# Reviewing nanobody mutations against a Streptomycetaceae SsgA regulator

The starting design is a nanobody modelled against an SsgA family sporulation and cell division regulator from Streptomycetaceae. All structures and binding effects described here come from computation, and none has been measured.

Target sequence: MTTTFPQNLIDLTDGDNSVSVRALGPHPTEPGCFDAEIVVRTSFVTGRLWLFLSPRRLAEWRTTLDALAAGHDTTWMEPDSGPSFGIRLWGERECPEVVIEDESLSMVTVTVPIGLEADWLDEQRRLLQAFTETHGTGHG

Starting nanobody: QVQLVETGGGLVQPGGSLRLSCTASGFTVSSAVMTWYRQAPGKQRELVAVINSRDGSTNYTDSVRGRFTISRDNTKNMVYLQMNSLKPEDTAVYYCNVIGGSSWGQGTQVTVSS

Folding the sequences together gives this model.
């Protein structure tokens, strides 16, 4: 199969609100890495935030999905330079919330409530598996 | 071989201006998200400005917004940082890179003092 970009790594949606992470193409200087973006779409806000995807960050996302399956709130891409991506399983609206922080430039935080279906974790695991199989990163 | 060469730094009075230049080789600036970072003594390197590859849109850390401008010249494979209204707090070594890149130049020293 040929590689097609953009390709979703994360796709969280309830039909009204969505947060996705998609790879835009191979990174121009770092082998095995990708240019990517976080995309927020709601009826009120649309936003995009650049993201660097490395083999390490992909492995950390797998670990994050395991922690979510165990019932823990998580933050992917721990605070350093760059964005962070948090998931609260039981947010203020008593539904899952995705928390995105731009901790490098704007310092803006966006919290998106999303009424996720029961099988949402399995879908995210499927997306990660498909991504790693397409790009040969599942062994790293 | 990926290389970044930064020039244009120097000593300047508060309120002054400098223009930094970055010459990139081993990759094409027009296809990359290009950045400027700075590192003050005793501090971590911080992102200052970014210019997006697709639409040329720019963004800045709050402390420099309105004073600094990132730009690029795709025909020369160069990136620039125009720094106006300089403050002592801008004193640092400035580096350019592709965002996420692991190859670094030597940087260029900017010193703002009266």
């Amino acid at each position: 199969m040929t590689t097609t970009f953009p390709q979703n790594l994360i796709d969280l949606t309830d039909g009204d609100n969505s947060v996705s992470v998609r790879a835009l193409g191979p990174h121009p200087t770092e082998p095995g890495c990708f240019d990517a973006e976080i995309v927020v779409r709601t009826s009120f806000v649309t936003g995009r935030l650049w993201l660097f995807l490395s083999p390490r960050r992909l492995a950390e996302w797998r670990t994050t999905l395991d922690a979510l399956a165990a019932g823990h709130d998580t933050t992917w891409m721990e605070p350093d330079s760059g964005p962070s991506f948090g998931i609260r399983l039981w947010g203020e609206r008593e539904c899952p919330e995705v928390v995105i922080e731009d901790e490098s430039l704007s310092m803006v935080t966006v919290t998106v409530p999303i009424g996720l279906e029961a099988d949402w974790l399995d879908e995210q695991r499927r997306l990660l598996q498909a991504f790693t199989e397409t790009h040969g990163t599942g062994h790293g | 071989q990926v290389q970044l060469v930064e020039t244009g730094g120097g000593l300047v009075q508060p309120g002054g201006s400098l223009r930094l230049s970055c010459t990139a080789s081993g990759f094409t600036v027009s296809s990359a998200v290009m950045t400027w970072y700075r590192q003050a003594p005793g501090k971590q390197r911080e992102l200052v400005a970014v210019i997006n590859s697709r639409d040329g849109s720019t963004n800045y850390t709050d402390s420099v917004r309105g004073r600094f401008t990132i730009s690029r010249d795709n025909t020369k494979n160069m990136v620039y940082l125009q720094m106006n209204s300089l403050k002592p707090e801008d004193t640092a070594v400035y580096y350019c890179n592709v965002i996420g890149g692991s190859s670094w130049g030597q940087g260029t020293q900017v010193t703002v003092s009266s």

Residues are numbered sequentially along each chain, without an antibody numbering scheme. The binder sits across a set of target strands and two loop regions. At the target's His27–Glu30 loop, binder Val2, Phe27 and Val98 rest against Thr29, and Val98 also meets His27. In CDR3, the backbone of Ile99 hydrogen-bonds to target His27, while Ser102 hydrogen-bonds to target Glu30. On the strands, binder Val33 and Ile99 lie against target Trp50. Binder Leu47 and Asn59 reach the other loop at target Leu105.

## Candidate 1: Val98→Thr

Binder Val98, in CDR3, lies against target His27 and Thr29. Threonine keeps its branched shape but swaps a methyl for a hydroxyl. What Val98→Thr does in the prediction is reduce binding, so the starting design stays.

No reliable pose emerges, leaving no new contacts to inspect. In this setting, the hydroxyl may not repay the loss of nonpolar contact.

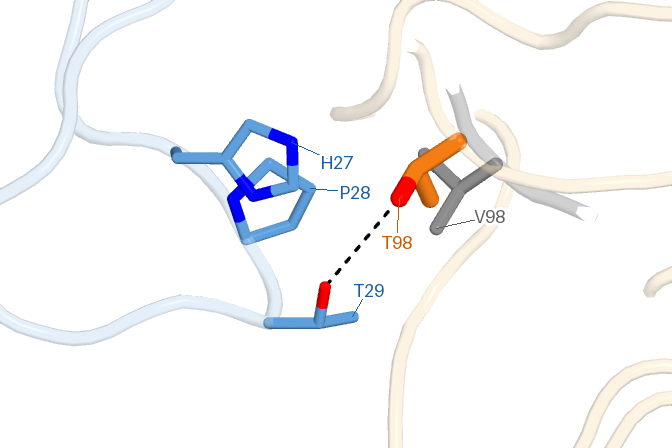
Val98→Thr beside target His27, Pro28 and Thr29, with the old side chain in gray, the new one in orange and target residues in blue. Throughout, dashed lines are the polar contacts of just the one model drawn; a bond that most other predictions lack is treated as absent in the text.

## Candidate 2: Val98→Asp

The same valine, between target His27 and Thr29, becomes a charged aspartate. The predicted result is a regression from the starting design, which is again retained.

This variant also has no dependable placement. Partly burying a carboxylate is costly, and the nearby target Glu30 could add repulsion.

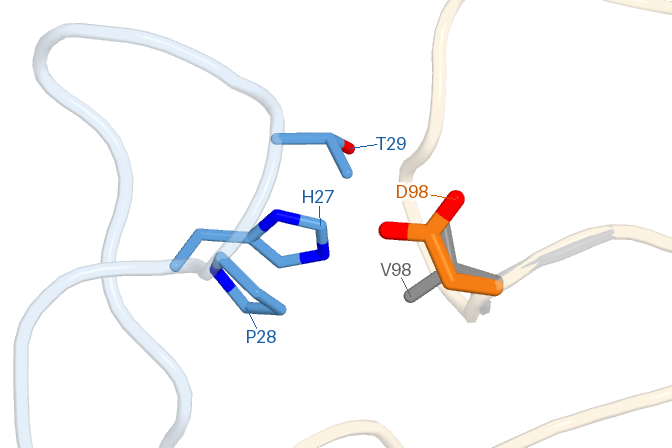
Val98→Asp, laid onto the earlier design's pose, with target His27, Pro28 and Thr29.

## Candidate 3: Val33→Ile

Binder Val33, in CDR1, touches target Trp50, and isoleucine extends it by one carbon. With Val33→Ile, the binder is predicted to bind better and becomes the best design so far.

Ile33 keeps Trp50 and also reaches target Asp35. Elsewhere, binder Phe27 and Ala32 gain contact with target Pro28, and binder Val50 meets target Trp50. The longer side chain seems to fill space over the strands and help neighboring residues settle onto the target.

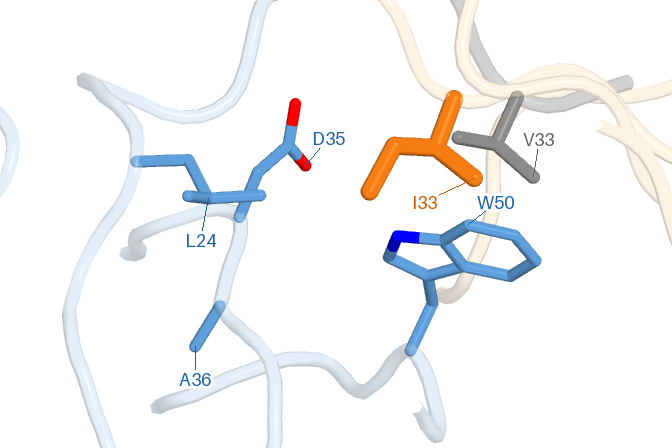
Val33→Ile among target Leu24, Asp35, Ala36 and Trp50.

## Candidate 4: Gly101→Ser

Binder Gly101, in CDR3, only grazes target His27 and Glu30. Serine adds a small polar side chain. Gly101→Ser is likely a large setback for binding, and the Ile33 design stands.

The variant cannot be placed with confidence. Glycine permits backbone angles that other residues resist, so its role may be to shape the loop.

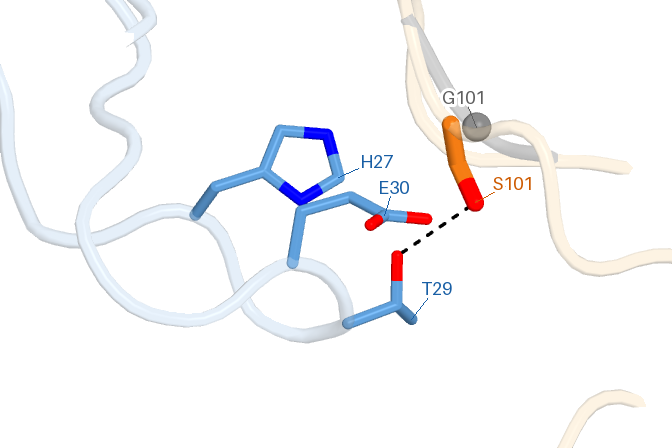
Gly101→Ser near target His27, Thr29 and Glu30.

## Candidate 5: Ser31→Ala

Binder Ser31, in CDR1, makes only glancing contact with target Pro28 and Asp35. For the binder carrying Ser31→Ala, predicted association is on par with the best design so far, and serine stays.

Alanine brushes the same two residues. The serine hydroxyl apparently contributes little at this edge of the interface.

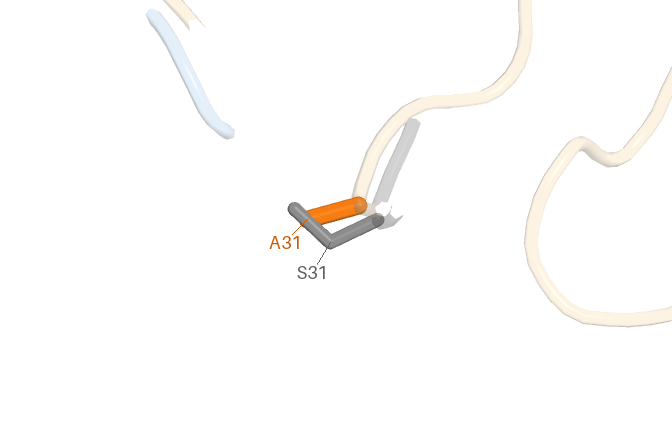
Ser31→Ala, with no target residue close enough to be drawn.

## Candidate 6: Ser31→Thr

Threonine keeps the hydroxyl of binder Ser31 and adds a methyl near target Pro28 and Asp35. The mutation leaves predicted binding essentially as it was and is not carried forward.

Thr31 just reaches Asp35 and no longer touches Pro28. Together with the alanine result, this suggests a peripheral position where small side chains are interchangeable.

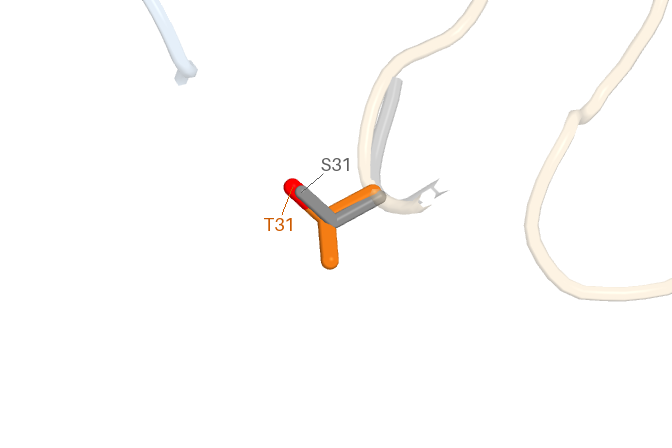
Ser31→Thr, with no target residue near enough to appear.

## Candidate 7: Gly100→Val

Binder Gly100, in CDR3, lightly touches target His27, Glu30 and Phe52. Valine adds a branched, nonpolar group. The computed outcome is a large regression from the best design so far, so glycine stays.

No convincing pose is found. A side chain here may crowd the target or bend CDR3 away from the shape that supports its hydrogen bonds.

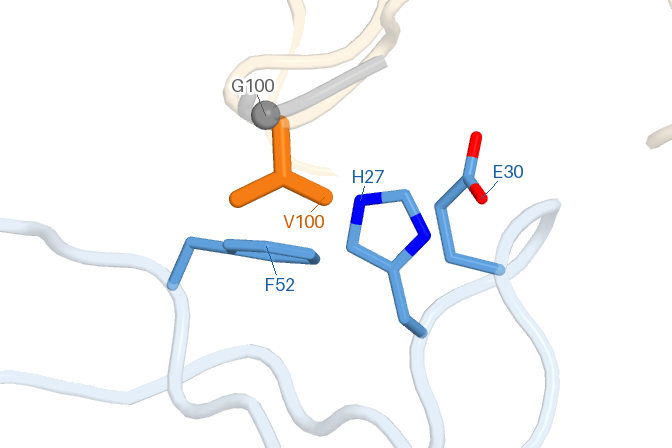
Gly100→Val, laid onto the earlier design's pose, with target His27, Glu30 and Phe52.

## Candidate 8: Gly100→Leu

Leucine branches farther from the backbone than valine, at the spot where binder Gly100 skims target His27, Glu30 and Phe52. As for Gly100→Leu, the binder is expected to bind far worse, and the mutation is dropped.

Its placement is again uncertain. Moving the branch outward offers no rescue, which argues against a problem peculiar to valine's shape.

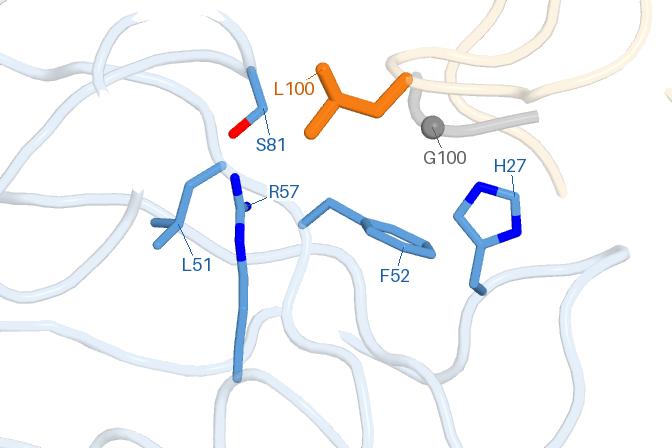
Gly100→Leu with target His27, Leu51, Phe52, Arg57 and Ser81.

## Candidate 9: Gly100→Lys

Lysine puts a flexible, positively charged chain in place of binder Gly100, close to target His27, Glu30 and Phe52. Gly100→Lys is likely a major setback and is not kept.

There is no trustworthy pose, and so no evidence of a salt bridge to Glu30. Since charged and nonpolar replacements fare alike, limited room or backbone geometry is a better explanation than polarity.

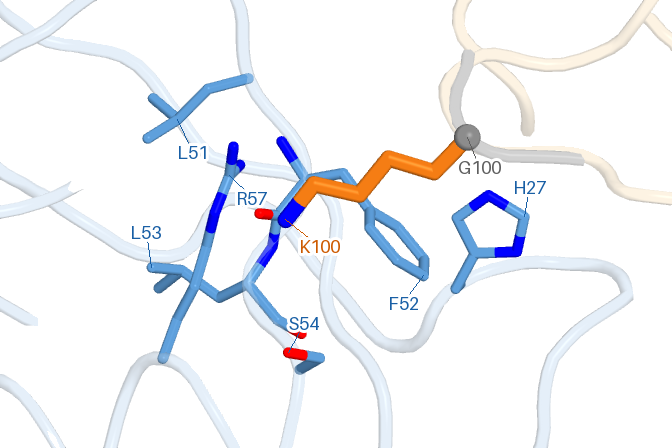
Gly100→Lys, laid onto the earlier design's pose, with target His27, Leu51, Phe52, Leu53, Ser54 and Arg57.

## Candidate 10: Gly101→His

Histidine brings a ring capable of hydrogen bonding to binder position 101, where glycine barely meets target His27 and Glu30. Predicted association is disfavored relative to the best design so far, and Gly101 remains.

His101 does hydrogen-bond to target Thr29 and Glu30. However, binder Ser102 loses a hydrogen bond to Glu30, binder Ile99 loses contact with target Leu51, and binder Thr61 leaves target Leu105. The new bonds appear to come at the expense of the wider fit. The smaller serine does even worse, so bulk alone cannot explain the preference for glycine, and loop conformation remains a plausible cause.

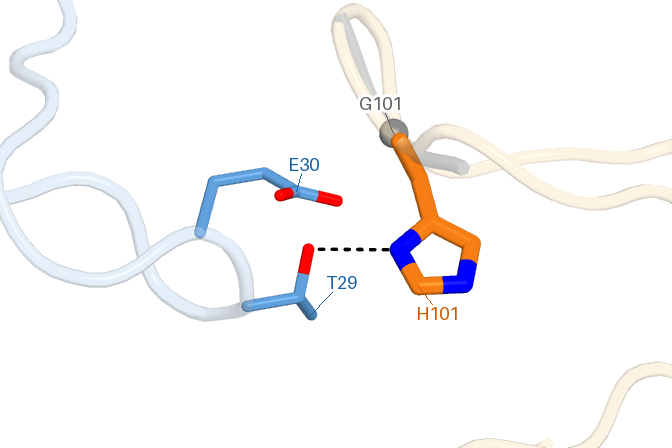
Gly101→His beside target Thr29 and Glu30.

## Candidate 11: Asn59→Leu

Binder Asn59, in CDR2, rests against target Leu105. Leucine is similar in size but nonpolar. What Asn59→Leu does, basically, is leave predicted binding unchanged, so asparagine stays.

Leu59 keeps Leu105 and adds target Leu49 and Trp50, while binder Ala32 loses target Pro28. The gain and the loss may offset each other, a reason to check the whole interface after a local change.

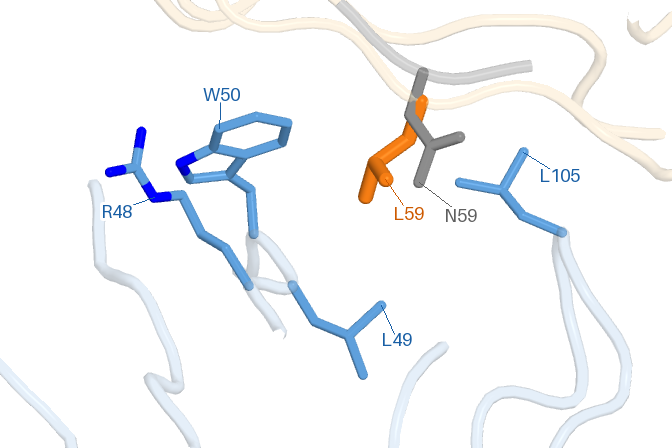
Asn59→Leu with target Arg48, Leu49, Trp50 and Leu105.

## Candidate 12: Ser102→Asp

Binder Ser102, in CDR3, hydrogen-bonds to target Glu30 through both its backbone and its side chain. The prediction for Ser102→Asp is a steep regression from the best design so far, and serine is retained.

The complex has no well-defined pose. Aspartate removes a hydroxyl donor and places a negative charge beside a glutamate, probably turning an attraction into a repulsion.

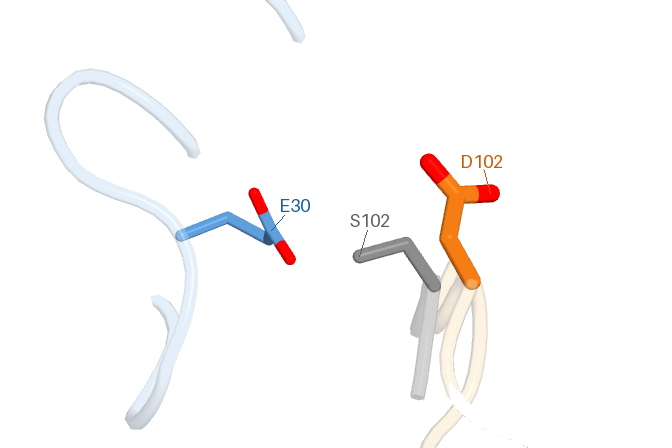
Ser102→Asp next to target Glu30.

## Candidate 13: Val98→Thr

This mutation is now made in the design carrying Ile33, where binder Val98 touches target His27, Pro28 and Thr29. Here the binder ends up with better predicted binding, and Val33→Ile/Val98→Thr becomes the best design so far.

Thr98 stays against His27 and forms a hydrogen bond to Thr29, though the Pro28 contact goes. Binder Ile33 also gains a backbone hydrogen bond to target Asp35. Only Ile33 separates this candidate from the first, so the effect of threonine depends on that change. Ile33 may seat the binder so that the hydroxyl can find its partner.

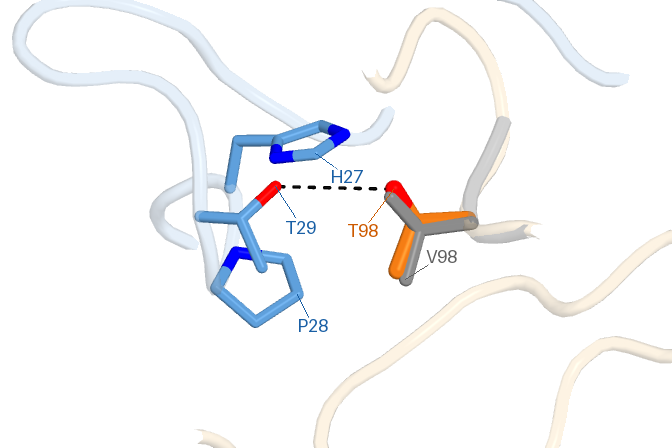
Val98→Thr in the Ile33 design, beside target His27, Pro28 and Thr29.

## Candidate 14: Gly100→Tyr

With Thr98 in place, binder Gly100 still sits lightly against target His27, Glu30 and Phe52. Tyrosine offers a ring that could stack with histidine or phenylalanine. Gly100→Tyr is likely a severe setback, and the best design so far is unchanged.

No credible pose results. As with the other replacements, the loop seems unable to accommodate the side chain, even with aromatic partners nearby.

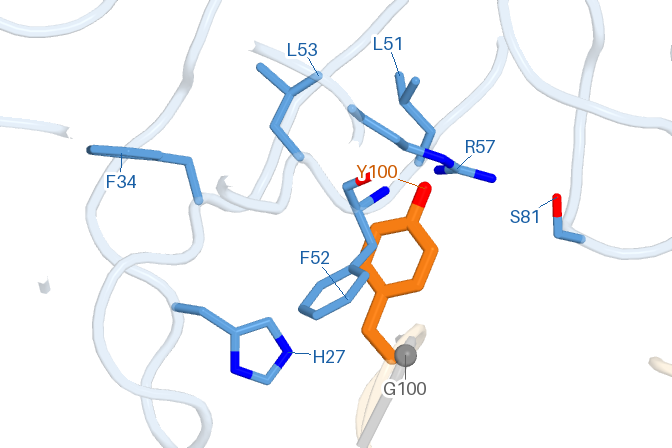
Gly100→Tyr, laid onto the earlier design's pose, with target His27, Phe34, Leu51, Phe52, Leu53, Arg57 and Ser81.

## Candidate 15: Asn52→Asp

Binder Asn52, in CDR2, lies against target Trp50. Aspartate has nearly the same shape but carries a negative charge. For the binder carrying Asn52→Asp, predicted association is favored over the best design so far, and the mutation joins Ile33 and Thr98.

Asp52 keeps the packing against Trp50, adds a hydrogen bond to it and forms a salt bridge with target Arg48. The carboxylate probably suits this spot because a positive partner and a hydrogen-bond donor are both within reach. The aspartates tried at binder positions 98 and 102 instead lie near an acidic part of the target.

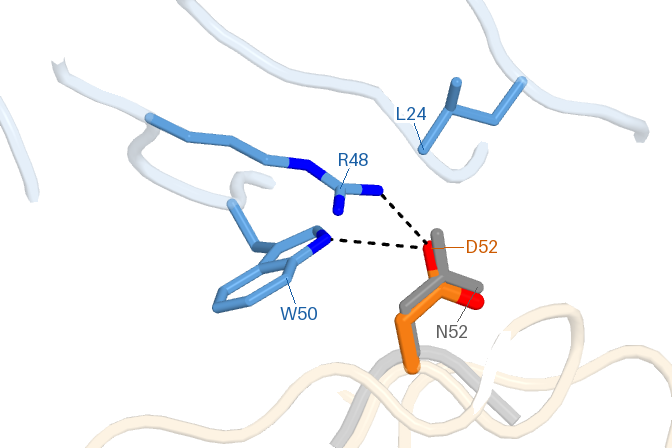
Asn52→Asp with target Leu24, Arg48 and Trp50.

## Candidate 16: Gly100→Tyr

Tyrosine is now tested in the design carrying Asp52, where binder Gly100 keeps its faint contacts with target His27, Glu30 and Phe52. The mutation sharply reduces predicted binding, and glycine stays.

Once more the pose is unresolved. The added salt bridge in CDR2 does not appear to relieve the constraint on CDR3.

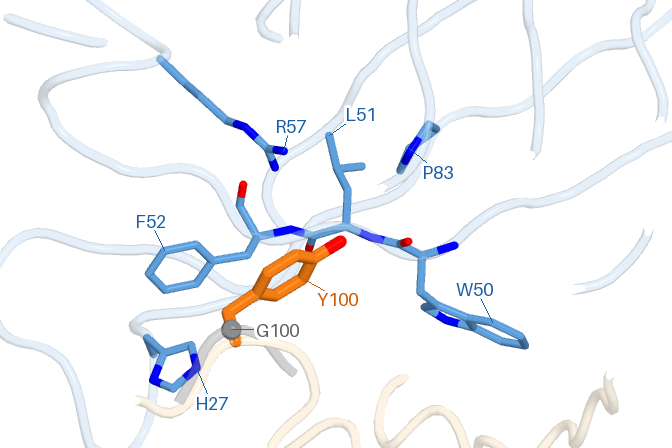
Gly100→Tyr in the Asp52 design, laid onto the earlier pose, with target His27, Trp50, Leu51, Phe52, Arg57 and Pro83.

## Candidate 17: Val50→Ile

Binder Val50, in CDR2, rests on the target's Trp50, and isoleucine lengthens it by one carbon. The computed result is an improvement on the best design so far, and Ile50 is kept.

Ile50 contacts the same tryptophan and gains no new partner, so the contacts alone do not explain the result. A snugger fit against the ring is one possibility.

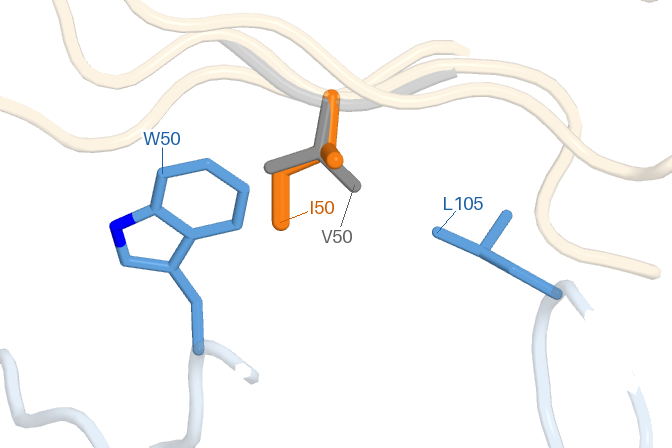
Binder Val50→Ile beside target Trp50 and Leu105.

## The design with Val33→Ile/Val50→Ile/Asn52→Asp/Val98→Thr

The best design overall carries these four mutations. Its predicted binding is far better than that of the starting design, and its interface is modelled with confidence.

Final nanobody: QVQLVETGGGLVQPGGSLRLSCTASGFTVSSAIMTWYRQAPGKQRELVAIIDSRDGSTNYTDSVRGRFTISRDNTKNMVYLQMNSLKPEDTAVYYCNTIGGSSWGQGTQVTVSS

Several unmutated residues also take part. Binder Arg54 forms a salt bridge with target Asp35, while binder Asp55 forms one with target Arg48 and binder Ser57 hydrogen-bonds to that arginine. Binder Thr61 hydrogen-bonds to the backbone of target Leu105.

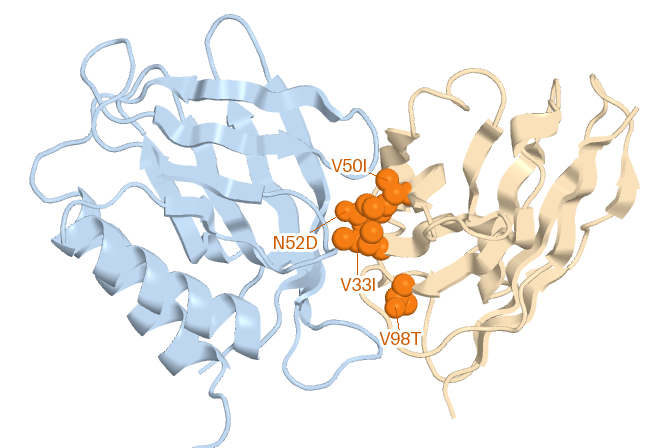
The whole final complex, with the target in pale blue, the binder in pale orange and the side chains that differ from the start as orange spheres.

## What the predictions favor against this target

The predictions favor close nonpolar packing around target Trp50, supplied by isoleucines at binder positions 33, 50 and 99. Beside that patch, they favor aspartate at binder position 52, where it can engage both Arg48 and Trp50 of the target.

At the target's His27–Glu30 loop, the preference is for small, neutral hydrogen-bonding side chains: serine at binder position 102 for Glu30, and threonine at 98 for Thr29, the latter only once Ile33 is present. Aspartate is disfavored at both positions in the designs where it is tested.

Binder Gly100 and Gly101 are best left alone, since every replacement tried lowers predicted binding despite how little either touches the target. Small substitutions at binder position 31 and leucine at 59 bring no predicted gain. Overall, the predictions favor modest changes that match the target's local chemistry and keep the CDR3 glycines and hydrogen bonds intact.